# Substitutions in an antibody Fv against a bacterial PPC domain

The target was a bacterial PPC domain-containing protein. The site lay mostly on strands, including the Y60 to I64 stretch, T49, V106 and R107, and extended onto loops around N47 and M66.

Target: MFYANIKNNKYLIRLERGEEVNTAIKDFCSKNSIKNAVFSGIGSIENPTLAHYKVNNRKYSEKILMGIFELTNLTGNVGICENELLVHSHISISDDQMNSFGGHLVRSTVSATAEIFLTDLGTSFLKSYNKQIGLKLWDLRPEKN

Starting Fv: VH: QVQLKESGPGLVAPSQSLSITCTVSGFSLFNNQVNWVRQPPGKGLEWLGMIFQFGGTLYNSALKSRLSISKDNSKSQVFLKMNSLHTDDTARYYCARGYGVYMDYWGQGTTLTVSS VL: DIQMTQSPASLSASVGETVTITCRASGNVRNFVAWYQQKQGKSPQLLVYYASKLADGVPSRFSGSGSGTQYSLKINSLQPEDFGSYYCQHLNQENFTFGGGTKLEIK

Modelled complex:
Amino acid sequence: MFYANIKNNKYLIRLERGEEVNTAIKDFCSKNSIKNAVFSGIGSIENPTLAHYKVNNRKYSEKILMGIFELTNLTGNVGICENELLVHSHISISDDQMNSFGGHLVRSTVSATAEIFLTDLGTSFLKSYNKQIGLKLWDLRPEKN
Amino acid sequence: QVQLKESGPGLVAPSQSLSITCTVSGFSLFNNQVNWVRQPPGKGLEWLGMIFQFGGTLYNSALKSRLSISKDNSKSQVFLKMNSLHTDDTARYYCARGYGVYMDYWGQGTTLTVSS
Amino acid sequence: DIQMTQSPASLSASVGETVTITCRASGNVRNFVAWYQQKQGKSPQLLVYYASKLADGVPSRFSGSGSGTQYSLKINSLQPEDFGSYYCQHLNQENFTFGGGTKLEIK
């Protein structure tokens, strides 16, 4: 991994071939004491595992897509849940025939490069399990009326 | 340290069901997939199936009608169930942590003998 | 389904020799090939992934190569601890497929 700090709270990150996208972002945030972040990126990945959450039964469908794909969009955020960093990312990808796929990124290995822009929010808000939705979500206060 | 350990019944009669437990430590089942692989005596490796991070499953197409894989994330346990056992199901059974489309850490395996 | 044909089935060699084990896929597997080592009475261990990348802690005398349908594992300067069985592996669509294995024995 290579990176540069553009400003105190903004980073350019370039992932190398063989790095796992979510793990690399988690490790970067851990090493730089970043507790809350947002990020986006583009690149090339291989054999991603994607997921889709079904709220009604609180279950995921999961799939490995075999091949090398253009990473046309990576978007996500980082928070703290149960004293650990939690990376939450979604992707859009395309194959060599320009068919498009997407979903919750469970894991994927960088096949050539991934270029990521990350903003440190400078906060330490927590994520916690939400019983209504069945997901680990930002633990934020409701807007007052 | 990443570790996987299989435990099973050892000996089972034909037509009965197999149940094997894989207990993991040093990594979370919330964040990792687990595979099941078997090896008959003196033979090669045969993949049985896997369970994804969120509980989805994928099975060897030749065996899928007899297999069920499940897990308990909080107990760090993965379960393999196989129905309608034959003597050909005699093998050493392994669980292994997924590493992308590969398997990086393996348990020591547990032997199942299917015999009357 | 992709079939992985591994050769030779057995191989005898002396400490210090160089050996090559091959794995032929029935279709293009785009370098998504792993090699596993299984020492006698032990569980398999990952040696090589993505055709040529060494797993952590694997000695540099091991190397993987290949493309398309043809893949090889090369072991330079055999050591006593290298004897055992070797398996190639590929994931095709929804099946993990292993080669038949190669038993490497001391001469």

All structures here were computed, and every effect comes from a prediction of the interface rather than a measurement. H: and L: mark heavy- and light-chain residues, numbered sequentially along each chain; unprefixed residues are the target's. Each candidate was made from, and compared with, the best design so far, the template.

Initially, CDR-H2 hydrogen-bonded to E62 through the backbone of H:Q53 to H:G56, while H:V101, L:F32 and L:L91 gathered around M66.

## H:G56Y+H:G100R

H:G56Y+H:G100R was predicted to weaken binding greatly. The backbone of H:G56 had bonded to E62, and H:G100 in CDR-H3 had grazed R107. The candidate could not be placed reliably, so new contacts were unknown. Added bulk or repulsion between the arginines may have been responsible.

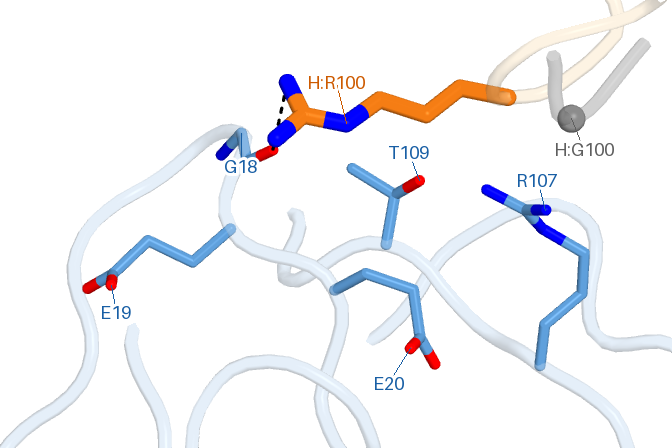
H:G100R near E20, R107 and T109, with the old side chain gray, the new one orange and target residues blue. The close-ups each come from a single predicted structure, whose polar contacts are dashed; only those that persist from model to model count as bonds in the text.

## H:F54G+H:G55T

The H:F54G+H:G55T variant bound far worse in the model. H:F54 had lain against A51, Y60, E62, H104 and V106, and both backbones had bonded to E62. No dependable pose emerged. Glycine removed the ring, and β-branched threonine may have strained the loop.

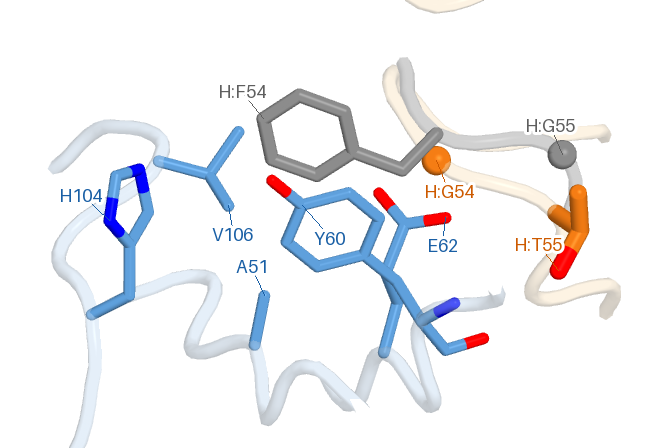
H:F54G+H:G55T laid onto the template's pose, with Y60, E62, H104 and V106.

## H:F54Y+L:Q93V

H:F54Y+L:Q93V lowered predicted affinity and left the pose uncertain. L:Q93 in CDR-L3 had only brushed M66. Tyrosine's hydroxyl may have fitted poorly where H:F54 met Y60 and V106, though the valine could also have contributed.

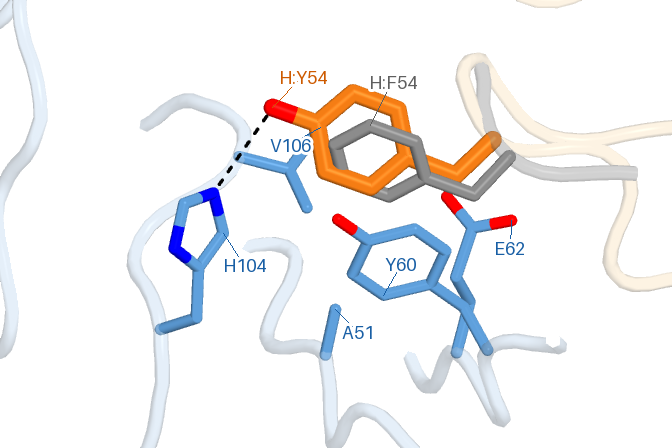
H:F54Y with A51, Y60, E62, H104 and V106.

## H:F52Y+L:F32R

For H:F52Y+L:F32R, the computed verdict was a large loss. H:F52 had rested on T49, E62 and I64, and L:F32 in CDR-L1 on E46, N47, M66 and G67. With no trustworthy pose, I could only suspect that adding a hydroxyl and a charge disturbed this packing.

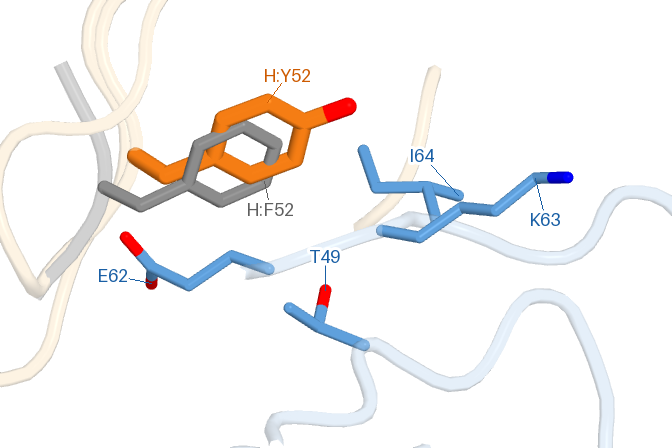
H:F52Y with T49, E62, K63 and I64.

## H:F54K+H:G55H+H:G56Y+L:R30N

H:F54K+H:G55H+H:G56Y+L:R30N sharply weakened modelled binding. Three of the residues bonding to E62 changed at once, along with L:R30, which had skimmed M66 and G67. The model found no convincing placement; replacing both glycines with rings may have reshaped CDR-H2.

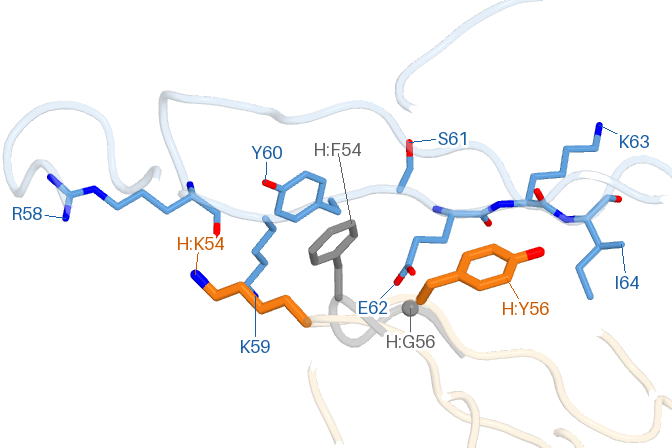
H:F54K and H:G56Y laid onto the template's pose, with R58 through I64.

## H:F52V+L:F32Y

The H:F52V+L:F32Y variant was expected to bind much worse. Valine offered less surface for T49, E62 and I64, while tyrosine added a hydroxyl to the ring beside M66. Either might explain the unresolved pose. The starting Fv remained the template.

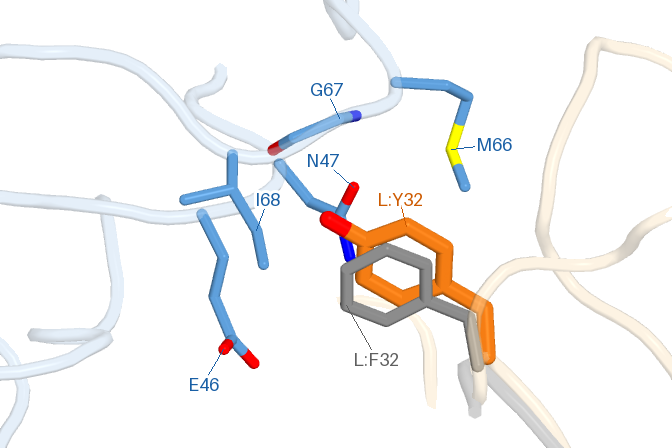
L:F32Y laid onto the template's pose, with E46, N47, M66 and G67.

## H:G56S+H:V101I

H:G56S+H:V101I raised predicted affinity and became the template. Serine kept glycine's backbone bond to E62 and added hydrogen bonds to the E62 side chain and the backbones of Y60 and E62. In CDR-H3, isoleucine retained valine's contacts with N47 and M66 and also reached I64. Both modest enlargements plausibly helped.

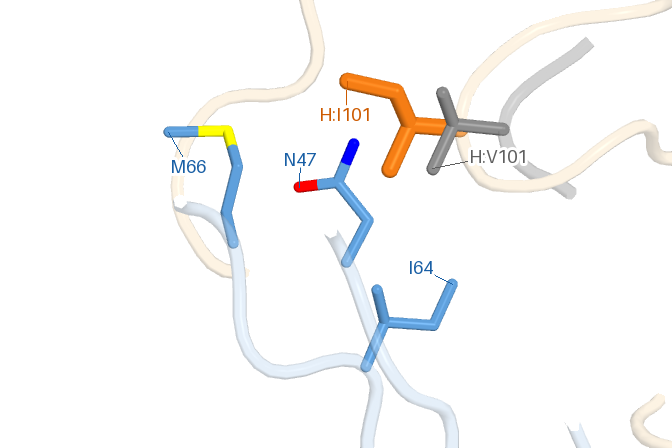
H:V101I with N47, I64 and M66.

## L:K53R+L:L91R

For L:K53R+L:L91R, the predicted verdict was roughly neutral, and the template stood. In CDR-L2, L:R53 formed a salt bridge with E46 but lost lysine's packing against R17 while remaining near that positive charge. L:R91 lay against M66, as leucine had. Gains and costs may have cancelled.

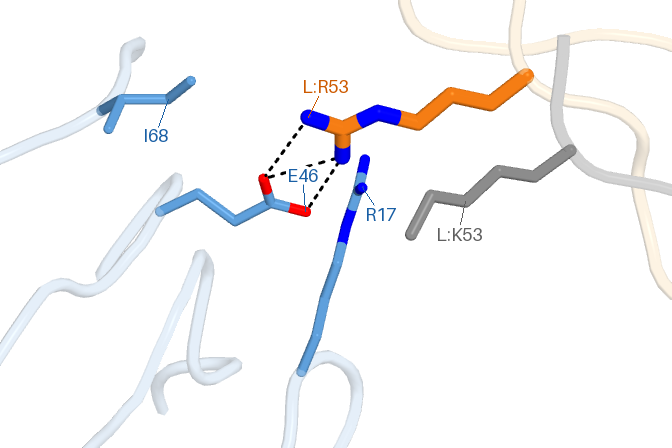
L:K53R with R17, E46 and I68.

## H:F52Y+H:F54N+H:S56Y+L:L91K

H:F52Y+H:F54N+H:S56Y+L:L91K was computed to weaken binding severely, with no reliable pose. It altered the ring lying on T49 and E62 to I64, put a small polar group where H:F54 met Y60 and V106, removed serine's hydroxyl and replaced a leucine touching M66. No single cause could be separated.

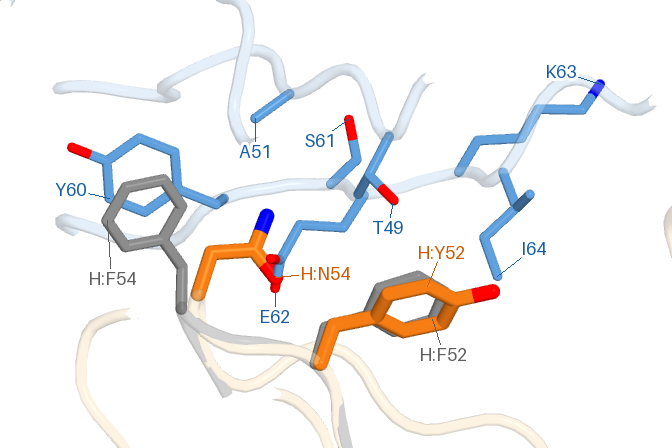
H:F54N and H:F52Y laid onto the template's pose, with T49, A51 and Y60 through I64.

## H:N31D+H:F54L+L:K53R+L:Q93E

The H:N31D+H:F54L+L:K53R+L:Q93E variant was predicted to bind better, and all four substitutions were carried forward. Leucine gave up A51 and H104 but kept Y60, E62, V106 and the backbone bond, suggesting that a ring was unnecessary. L:R53 again paired with E46, L:E93 newly brushed M66, and position H:31 made no stable contact with either residue.

Elsewhere, L:R30 gained a bond to the M66 backbone, while H:S56 lost its bond to Y60 and H:I101 left N47. The gain could not be assigned to one substitution.

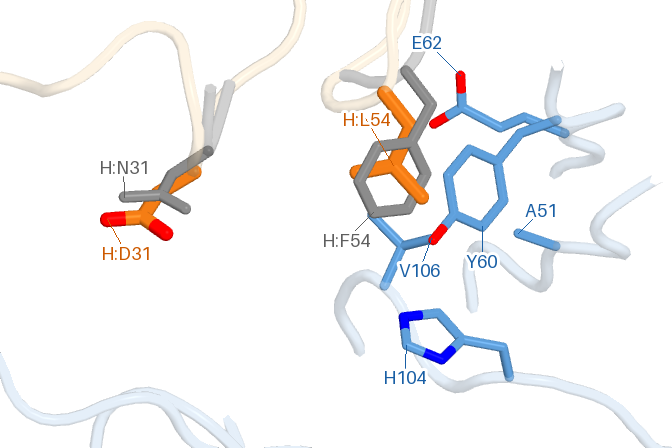
H:F54L and H:N31D with A51, Y60, E62, H104 and V106.

## L:L91R

L:L91R alone raised modelled affinity and was kept. In this template leucine hardly reached M66, whereas arginine packed against it, presumably using its long aliphatic stem. L:E93 now also lay on M66 and bonded to its backbone, and H:I101 regained N47. Arginine may have helped position the new glutamate, which was absent from the earlier, neutral candidate.

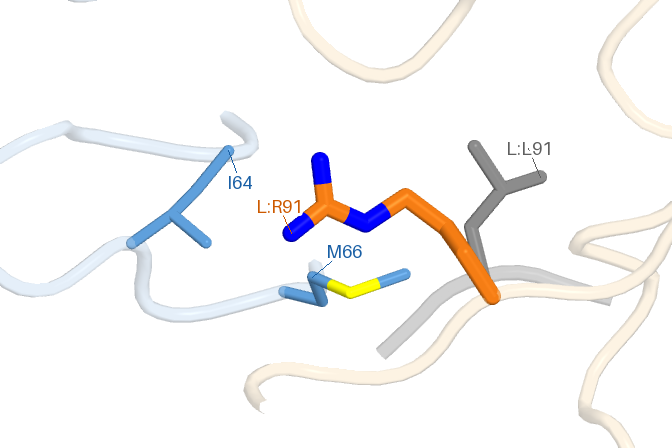
L:L91R with I64 and M66.

## H:Q33E+H:M103I

For H:Q33E+H:M103I, the computed verdict was a gain, giving a new template. In CDR-H1, glutamine had grazed T49, and glutamate instead grazed R107, perhaps with some electrostatic benefit. Neither residue at H:103 touched the target consistently. L:E93 gained I64, while H:I101 lost it and H:F52 lost K63. These contacts did not clearly explain the improvement.

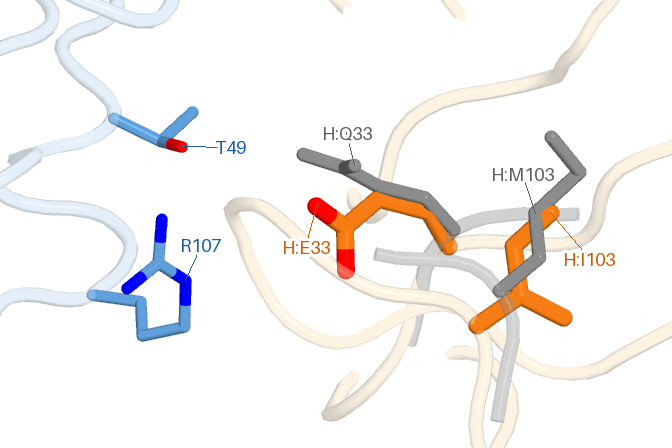
H:Q33E+H:M103I with T49 and R107.

## H:L54K+H:S56Y+L:F32V+L:R91Q

H:L54K+H:S56Y+L:F32V+L:R91Q greatly weakened predicted binding. Lysine kept leucine's contacts and added H104, and valine still met M66. Tyrosine lay on S61 and E62 but, of serine's hydrogen bonds, kept only the one from its own backbone. Glutamine loosened arginine's hold on I64 and M66, and L:E93 stopped packing on both. Those losses probably outweighed the extra contacts.

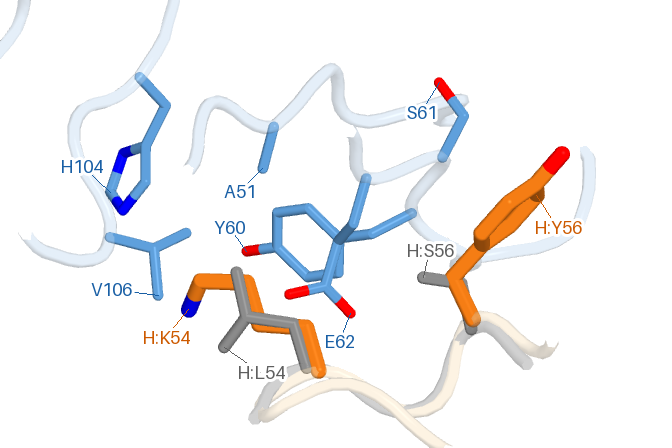
H:L54K and H:S56Y with Y60, S61, E62, H104 and V106.

## L:N92S+L:E93W

The L:N92S+L:E93W variant bound far worse in the prediction. Serine skimmed M66 as asparagine had. Tryptophan lay on K63, abandoning glutamate's packing on I64 and M66 and its bond to the M66 backbone. L:R30 lost its bond there too, and L:R91 left I64. H:F52 regained I64 and H:Y99 bonded to T109, but these apparently could not compensate.

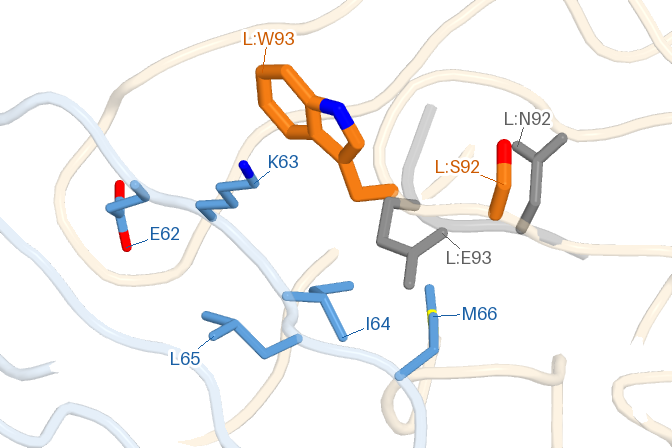
L:E93W+L:N92S with E62 through M66.

## What the target wanted

The best design combined H:N31D+H:Q33E+H:F54L+H:G56S+H:V101I+H:M103I with L:K53R+L:L91R+L:Q93E. Its predicted binding was far better than at the start, and its interface was modelled with confidence.

Final Fv: VH: QVQLKESGPGLVAPSQSLSITCTVSGFSLFDNEVNWVRQPPGKGLEWLGMIFQLGSTLYNSALKSRLSISKDNSKSQVFLKMNSLHTDDTARYYCARGYGIYIDYWGQGTTLTVSS VL: DIQMTQSPASLSASVGETVTITCRASGNVRNFVAWYQQKQGKSPQLLVYYASRLADGVPSRFSGSGSGTQYSLKINSLQPEDFGSYYCQHRNEENFTFGGGTKLEIK

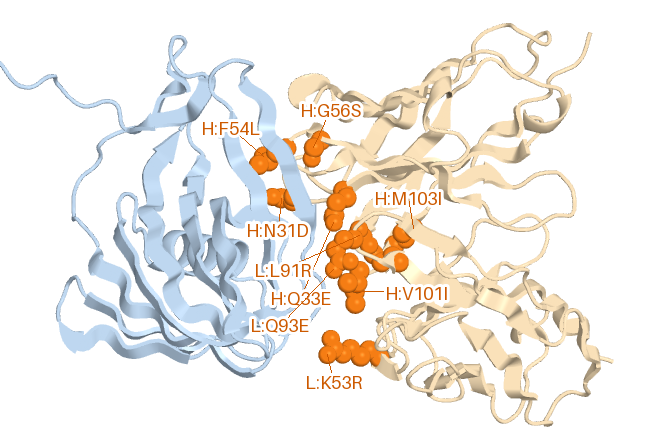
The whole final complex, target pale blue and binder pale orange, with side chains that differ from the start as orange spheres.

The predictions favored two anchors. At E62, they favored backbone hydrogen bonds from H:53 to H:56, with phenylalanine at H:52, a nonpolar leucine or phenylalanine at H:54, glycine at H:55 and a small hydroxyl-bearing serine at H:56. At I64 and M66, they favored the long side chains of L:R91 and L:E93, with L:F32 against M66, and L:R30 and L:E93 bonding to its backbone. Around these, H:I101 met N47, H:Y99 lay on R107 and L:R53 paired with E46.

The predictions argued against tyrosine at H:56, glycine or polar residues at H:54, replacing H:F52 or L:F32, and tryptophan at L:93. Those substitutions always came with others, so each warning was an inference; only L:L91R was tested alone.